How does an antibody grip a helical surface where oily and aromatic side chains lie right beside charged ones? It has to cover the first kind while leaving the second with water or polar partners. That is the problem posed by this site on a HEAT repeat domain-containing protein from an unclassified Bradyrhizobium.

Target sequence: MDLAARRRCGQLAAAVRCFFRDELPRHRLWACEIANTFGDPDVLPALTPLLNDDDGHVRKSAAQAHQAIGARS

Starting antibody Fv: VH: EVQLVESGGGLVQPGGSLRLSCAASGFTFSNNGMHWVRQATGKGLEWVSGILLSGNIFYPDSVKGRFTISRENAKNSLYLQMNSLRAGDTAVYYCARARVFSLDPFDRMDVWGQGTTVTVSS VL: DIQMTQSPSTLSASVGDRVTITCRASQSDSFFLAWYQQKPGKAPKLLIYKATSLESGVPSRFSGSGSGTEFTLTISSLQPDDFATYYCKQGLFIWTFGQGTKVEIK

Predicted starting complex, target first:
């Protein structure tokens, strides 16, 4: 993610949604870990595609985040 | 006050096993990634394992298949099971907390324990 | 995995000197680049995260710079408390430390 893209993702919720689509799996994984702790249902549409992500760690973290957000709603 | 206290180090023969523990206090343990880092005498730092909130676990090739990281969130405890130990595993082992900030999206290690010493020798 | 090459391995300096330590990575990721200080018999202490951000409580004479694959830790005016070994680290979940730079009294 370049500096300009990072600036567009300034707030935590916006940053998490931007990172869900990042080209690097480790960035997508980070976003899932943050959503696990701080996400609300508003991030679920952006999170849900990651349940089928190419990266196995991302898929596992996305599933756990999806479950954790659901349990808080 | 945030604290991490390692235990379980000692002298063990090559091929032996040892289990390290890290007791955490002063923070919500389940909300943090946890890691083990080792340092041989006079040498640099070497990351040896990490476990995330999701249960994702990572190892470098040097310990993969021999070491197992685990955690018990209810006991605020992190563990490292070390099997098939070699002389090259001799080191001080630290546990470290990878903090997650509500306003800072980047993970980093910000709290370390004092370390526990593992010596693998005949 | 990311390879980290740190230089120099040892640096002799006097109090008041400007000290520069360089870390080169095989892959670019400044978001997860950090610098640590370690004194003998002590656990490492975080100085800089995200390549350039100063950790709370760290003196302002420490600064980080760089992007891409080359990163620099600078101590603008070396103090007696700064004689230590410094490590760079990169990676979010699979971590690689540099080999360390020992800063010792000249």
């Amino acid at each position: 993610m370049d500096l300009a893209a990072r600036r567009r993702c300034g707030q935590l919720a916006a940053a998490v949604r931007c990172f869900f689509r990042d080209e690097l799996p480790r960035h997508r994984l980070w976003a899932c870990e943050i959503a696990n702790t701080f996400g609300d249902p508003d991030v679920l549409p952006a999170l849900t595609p990651l349940l089928n992500d190419d990266d196995g760690h991302v898929r596992k973290s996305a599933a756990q985040a999806h479950q954790a957000i659901g349990a808080r709603s | 006050e945030v604290q991490l206290v390692e235990s379980g180090g000692g002298l063990v023969q090559p091929g032996g096993s040892l289990r390290l523990s890290c007791a955490a206090s002063g923070f919500t343990f389940s909300n943090n990634g946890m890691h083990w880092v080792r340092q041989a005498t006079g040498k640099g730092l070497e990351w040896v394992s990490g476990i995330l909130l999701s249960g994702n676990i990572f190892y470098p090739d040097s310990v993969k298949g021999r070491f197992t990281i685990s955690r018990e969130n209810a006991k605020n405890s992190l563990y490292l099971q070390m099997n098939s130990l070699r002389a090259g595993d001799t080191a001080v082992y630290y546990c470290a907390r990878a903090r997650v900030f509500s306003l800072d999206p980047f993970d980093r290690m910000d709290v370390w324990g004092q370390g526990t010493t593992v010596t693998v020798s005949s | 995995d990311i390879q980290m090459t740190q230089s120099p391995s040892t640096l002799s300096a006097s109090v008041g000197d400007r000290v520069t330590i360089t870390c080169r990575a095989s892959q670019s990721d400044s978001f997860f680049l950090a610098w640590y200080q370690q004194k003998p018999g002590k656990a490492p202490k975080l100085l800089i995260y995200k390549a350039t951000s100063l950790e709370s409580g760290v003196p302002s004479r420490f600064s980080g710079s760089g992007s891409g694959t080359e990163f620099t830790l600078t101590i603008s005016s070396l103090q007696p408390d700064d004689f230590a070994t410094y490590y760079c680290k990169q990676g979010l979940f699979i971590w690689t430390f540099g080999q360390g730079t020992k800063v010792e009294i000249k």

Numbering is sequential along each chain. All structures here are modeled, and every verdict on binding is a prediction drawn from the modeled interface, not a measurement. Each variant is made from, and compared with, the running best, initially the starting design.

Problem: What happens with heavy-chain leucine 53 to tyrosine, heavy-chain proline 105 to tyrosine and light-chain phenylalanine 93 to tryptophan? Leu53 makes a backbone hydrogen bond to target Glu33, Pro105 bonds to and rests on target Trp30, and Phe93 covers target Arg26, Leu29 and Trp30.

Solution: The combination is predicted to be very harmful. No reliable binding arrangement emerges. Larger rings may crowd the site, but no single mutation can be blamed.

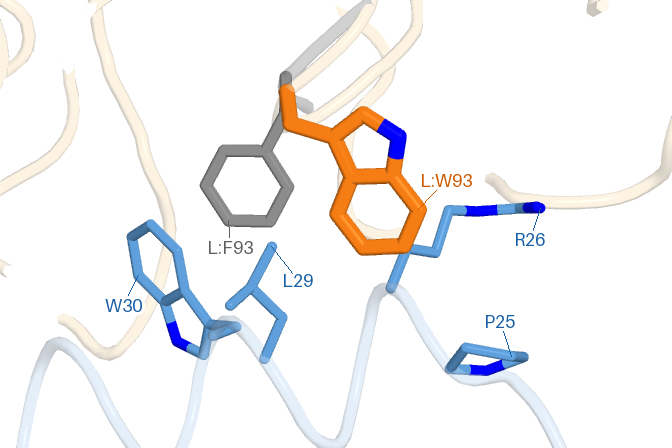
Light-chain phenylalanine 93 (gray) to tryptophan (orange), with target Pro25, Arg26, Leu29 and Trp30 (blue). Throughout, dashed lines are the polar contacts of just the one model drawn; only those that persist from model to model count as bonds in the text.

Problem: Heavy-chain Asp104, in CDR-H3, has no consistent target contact. What does aspartate 104 to glutamate do?

Solution: It is predicted to be harmless, with no gain, and is not kept. The longer acid grazes target Trp30, while heavy-chain Pro105 loses its backbone hydrogen bond to that residue.

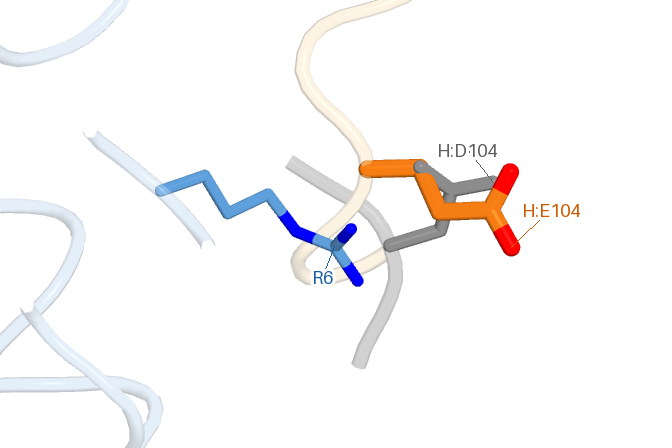
Heavy-chain aspartate 104 to glutamate, with target Arg6.

Problem: How do heavy-chain asparagine 56 to serine, phenylalanine 58 to glutamine and phenylalanine 101 to tryptophan fare together? Asn56 hydrogen-bonds to the backbone of target His57 and lies against His57 and Lys60. Phe58 also meets target His57, and Phe101 brushes target Phe38.

Solution: This variant is predicted to be strongly harmful, and it cannot be placed with confidence. Weaker contact around target His57 is a plausible cause, though the three effects are entangled.

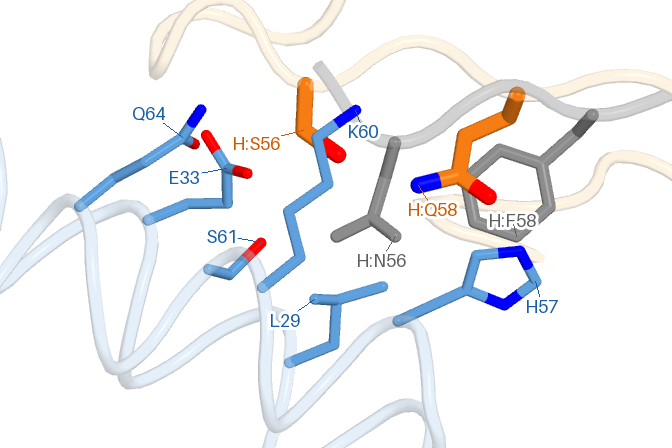
Heavy-chain asparagine 56 to serine and phenylalanine 58 to glutamine, with target Leu29, His57 and Lys60.

Problem: In CDR-H2, heavy-chain Ser54 hydrogen-bonds to target Glu33 through both backbone and side chain, and touches target Ser61 and Gln64. What follows from serine 54 to glycine?

Solution: Predicted binding is essentially unchanged, and serine stays. Glycine keeps the backbone bond, and heavy-chain Asn56 gains a hydrogen bond to target Ser61, which may offset the missing hydroxyl.

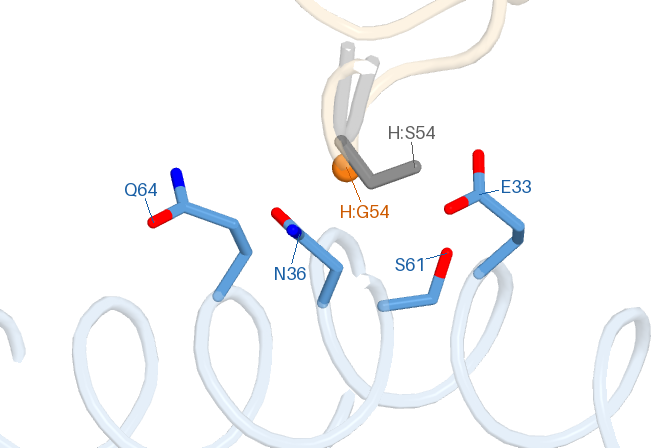
Heavy-chain serine 54 to glycine, with target Glu33, Asn36, Ser61 and Gln64.

Problem: What about heavy-chain leucine 53 to tyrosine with light-chain leucine 92 to phenylalanine and phenylalanine 93 to tryptophan? Leu53 bonds to target Glu33 by its backbone, while the CDR-L3 pair covers target Arg26, Leu29 and Trp30.

Solution: Together they are predicted to be harmful, with no dependable pose to inspect. Both variants carrying heavy-chain Tyr53 and light-chain Trp93 lose ground, suggesting that at least one of these rings fits poorly.

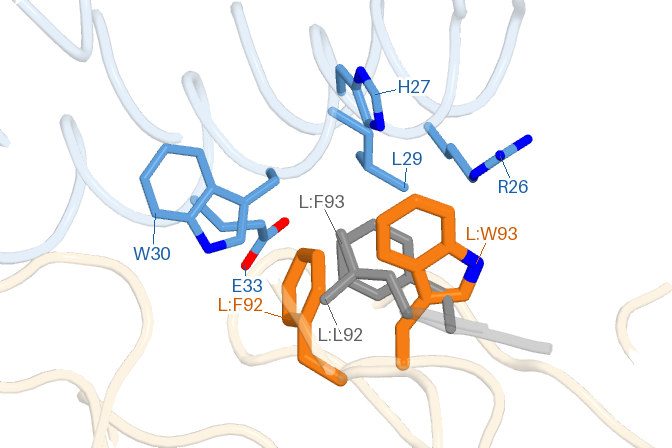
Light-chain leucine 92 to phenylalanine and phenylalanine 93 to tryptophan, with target Arg26, Leu29 and Trp30.

Problem: Heavy-chain Leu53 engages the target only through its backbone bond to Glu33. How does leucine 53 to valine fare?

Solution: This mutation is predicted to be very helpful, and it enters the running best. Valine keeps the bond and settles against target Asn36. Its short, branched side chain probably fits beside the helix more easily than leucine or tyrosine.

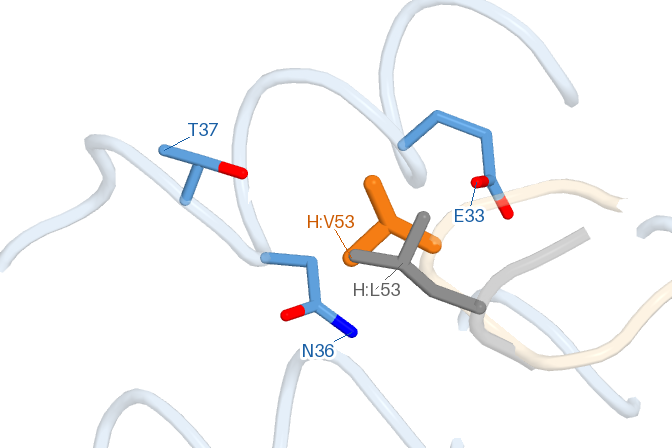
Heavy-chain leucine 53 to valine, with target Glu33, Asn36 and Thr37.

Problem: What comes of light-chain phenylalanine 31 to leucine and leucine 92 to valine? In the running best, Phe31 has no stable target contact, while Leu92 leans on target Arg26 and Trp30.

Solution: The pair is predicted to be helpful, and both are carried forward. Leu31 meets target Phe19, whereas Val92 makes no lasting contact. The new hydrophobic pairing may explain the gain, but this variant does not separate the two mutations.

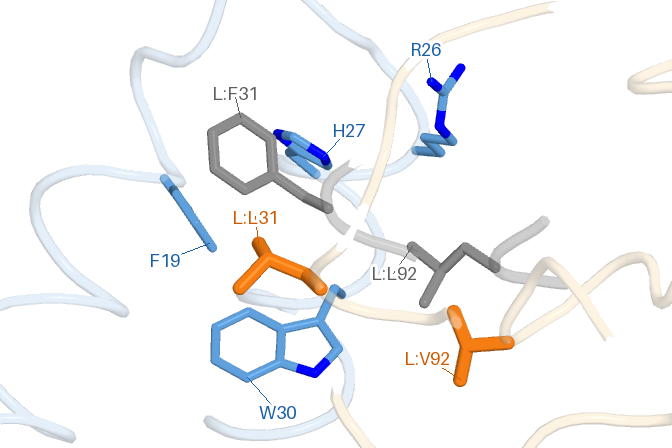
Light-chain phenylalanine 31 to leucine and leucine 92 to valine, with target Phe19, Arg26, His27 and Trp30.

Problem: With light-chain Val92 lacking a regular target partner, what does the reversal, valine 92 to leucine, do?

Solution: It is predicted to be harmless but no better, so the running best keeps valine. Leucine regains target Arg26 and Trp30, but heavy-chain Leu103 leaves target Leu12 and light-chain Phe93 leaves target Glu33. The gains and losses may cancel.

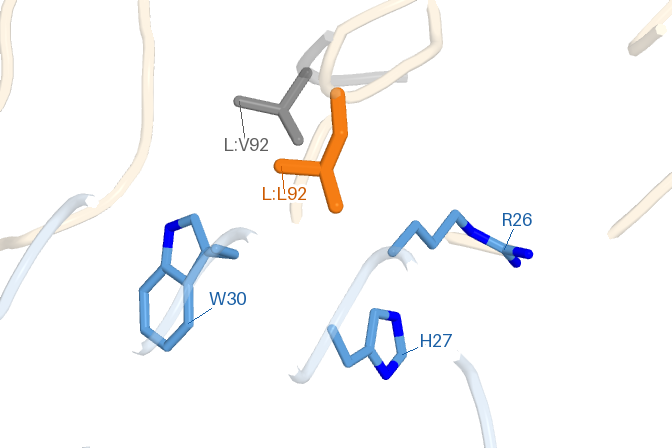
Light-chain valine 92 to leucine, with target Arg26, His27 and Trp30.

Problem: What is the effect of heavy-chain serine 54 to glutamate and glycine 55 to serine, plus light-chain aspartate 29 to lysine? Ser54 bonds to target Glu33, and the Gly55 backbone to target Lys60. Asp29 forms a salt bridge with target Arg26 and a hydrogen bond to target His27.

Solution: The set is predicted to be severely harmful, and the model finds no convincing complex. Repulsion is a reasonable guess, since an acid would land beside target Glu33 and a base beside target Arg26. Losing glycine's flexibility could also matter.

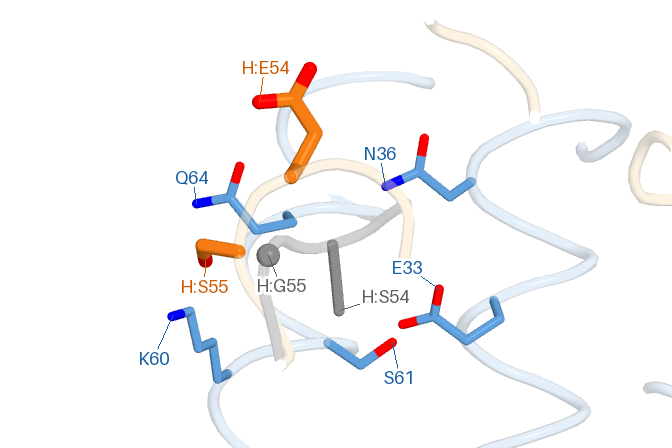
Heavy-chain serine 54 to glutamate and glycine 55 to serine, laid onto the earlier design's pose, with target Glu33, Lys60 and Ser61.

Problem: Heavy-chain Asn56 now hydrogen-bonds to both the backbone and side chain of target His57, and lies against target Lys60. What does asparagine 56 to glycine change?

Solution: On its own, this mutation is predicted to be very harmful. No trustworthy pose remains. The amide probably anchors CDR-H2, consistent with the earlier loss when the shorter serine occupies this position, though glycine may also loosen the loop.

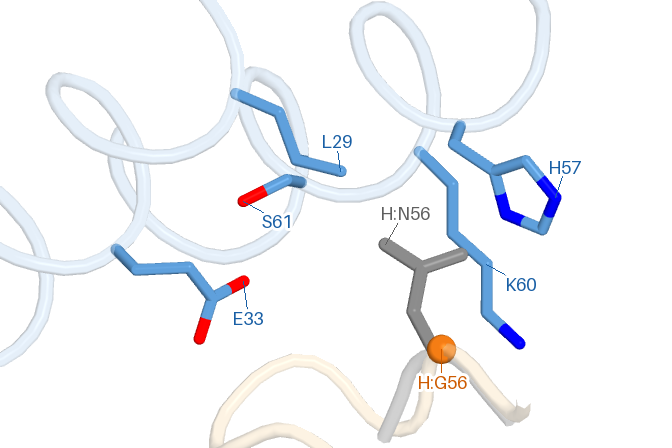
Heavy-chain asparagine 56 to glycine, with target His57, Lys60 and Ser61.

Problem: Heavy-chain Ser102 makes no persistent contact with the target. What happens with serine 102 to phenylalanine?

Solution: The change is predicted to be harmful. The ring reaches target Leu12 and Phe38, but heavy-chain Leu103 loses its hold on Leu12. The newcomer seems to compete for a patch its neighbors already cover.

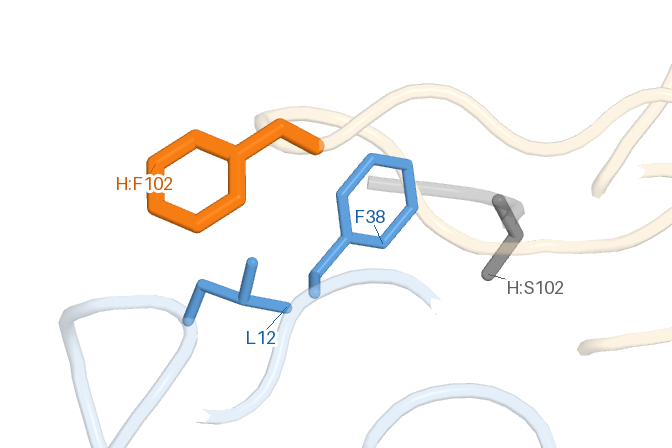
Heavy-chain serine 102 to phenylalanine, with the old binder laid onto the new pose beside target Leu12 and Phe38.

Problem: How do heavy-chain leucine 52 to alanine and isoleucine 57 to valine fare? Leu52 sits against target Leu29 and Glu33, and Ile57 skims target His57.

Solution: These mutations are predicted to be harmful together. Ala52 only grazes target Glu33, while Val57 keeps the same faint contact. Lost packing at position 52 is the likelier cause, although it is not tested alone.

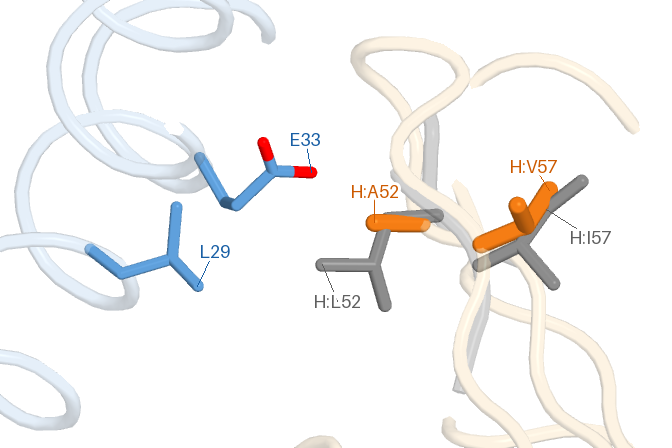
Heavy-chain leucine 52 to alanine and isoleucine 57 to valine, with target Leu29 and Glu33.

Problem: What results from heavy-chain aspartate 104 to glutamate with light-chain valine 92 to leucine and tryptophan 95 to tyrosine? Asp104 now brushes target Phe38, and neither light-chain residue has a consistent contact.

Solution: The trio is predicted to be helpful, and all three join the running best. Glu104 makes a backbone hydrogen bond to target Trp30, Leu92 covers target Arg26 and Trp30, and Tyr95 has no lasting contact. Heavy-chain Leu103 adds target Gln11, and heavy-chain Pro105 adds target Phe19 and His27. Meanwhile, light-chain Asp29 loses its bond to target His27, and light-chain Leu31 and Phe32 leave target Phe19 and Trp30, respectively.

Glu104 and Leu92 each make no predicted difference alone, the former in an earlier design. The gain may therefore come from a joint reseating of the loops or from an indirect effect of Tyr95.

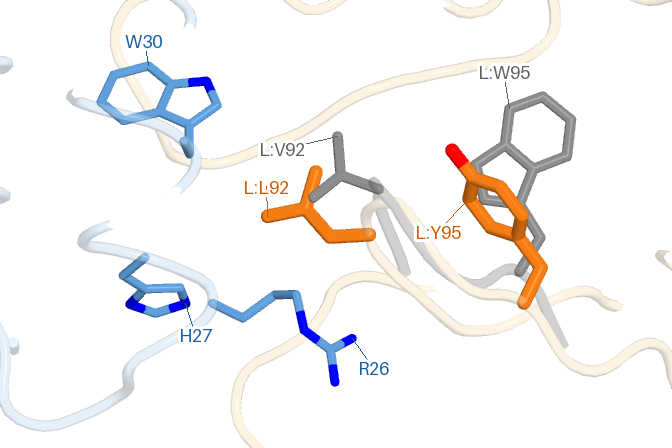
Light-chain valine 92 to leucine and tryptophan 95 to tyrosine, with target Arg26, His27 and Trp30.

Problem: What about heavy-chain phenylalanine 101 to isoleucine with light-chain leucine 31 to phenylalanine and isoleucine 94 to glutamate? Phe101 rests on target Leu12 and Phe38, Leu31 has no regular partner, and Ile94 touches target Arg26.

Solution: Overall, the variant is predicted to be harmless, without improvement, and is not kept. Ile101 loses the hydrophobic contacts, Phe31 skims target His27, and Glu94 forms a salt bridge with target Arg26. The charge pair may compensate for the lost packing.

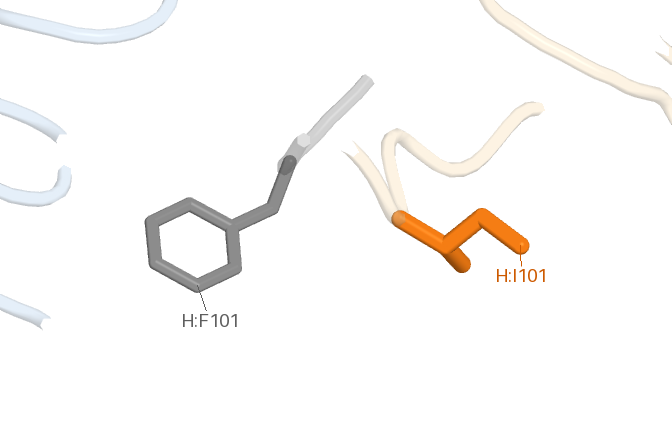
Heavy-chain phenylalanine 101 to isoleucine, with the old binder laid onto the new pose and no target residue close enough to draw.

Problem: How does the design respond to heavy-chain phenylalanine 101 to methionine and light-chain phenylalanine 93 to glutamate? The first ring contacts target Leu12 and Phe38, the second target Leu29 and Trp30.

Solution: Replacing both is predicted to be harmful. Met101 only brushes target Ile34 and Phe38. Glu93 lies against target Arg26 and Leu29, but loses Trp30 and approaches the like-charged target Asp55. Neighboring contacts shift both ways, and poorer hydrophobic cover plus repulsion probably tips the balance.

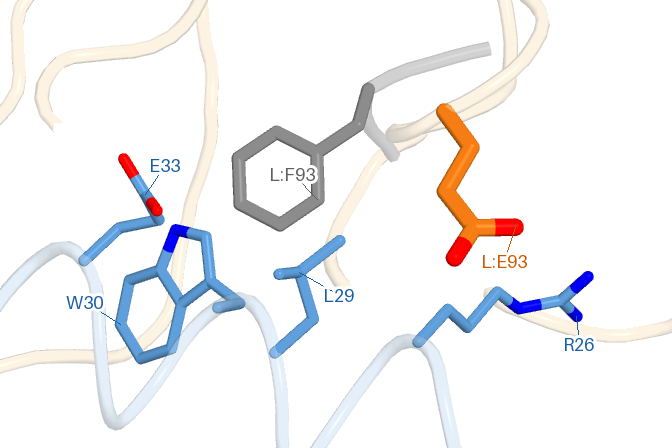
Light-chain phenylalanine 93 to glutamate, with target Arg26, Leu29, Trp30 and Glu33.

The overall best design carries heavy-chain Val53 and Glu104 and light-chain Leu31 and Tyr95, with light-chain Leu92 restored. Its interface is modeled with confidence, and it is predicted to bind far better than the start.

Final sequence: VH: EVQLVESGGGLVQPGGSLRLSCAASGFTFSNNGMHWVRQATGKGLEWVSGILVSGNIFYPDSVKGRFTISRENAKNSLYLQMNSLRAGDTAVYYCARARVFSLEPFDRMDVWGQGTTVTVSS VL: DIQMTQSPSTLSASVGDRVTITCRASQSDSLFLAWYQQKPGKAPKLLIYKATSLESGVPSRFSGSGSGTEFTLTISSLQPDDFATYYCKQGLFIYTFGQGTKVEIK

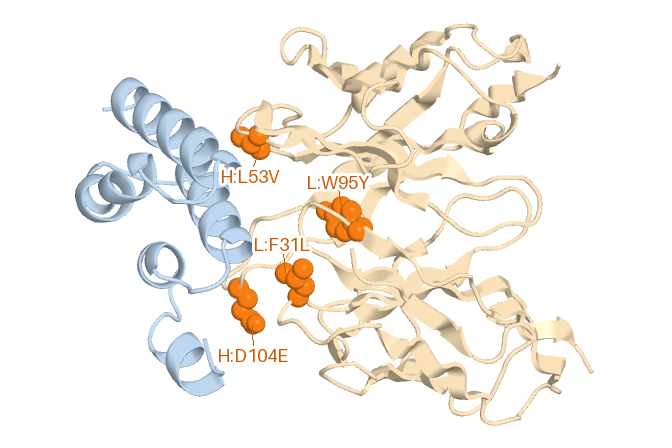
The final complex, with the target pale blue, the binder pale orange and side chains that differ from the start as orange spheres.

So what does this target want? Around target Glu33, His57 and Lys60, the predictions favor a compact, hydrogen-bonding CDR-H2. The clearest evidence supports a small branched valine at heavy-chain 53 and an asparagine amide at 56. Heavy-chain Leu52, Gly55 and Phe58 also look worth keeping, though they are only changed in combinations, while position 54 tolerates serine or glycine.

Elsewhere, the predictions favor hydrophobic cover: heavy-chain Pro105 and light-chain Leu92 and Phe93 around target Trp30, and heavy-chain Phe101 and Leu103 on the patch formed by target Leu12 and Phe38. The backbones of heavy-chain Val100 and Glu104 add hydrogen bonds to Trp30.

They disfavor glycine at heavy-chain 56 and an extra ring at heavy-chain 102. Less certainly, they warn against larger aromatics at heavy-chain 53 and light-chain 93, and against like charges beside target Arg26, Glu33 or Asp55. A new contact is best judged together with whatever its neighbors give up.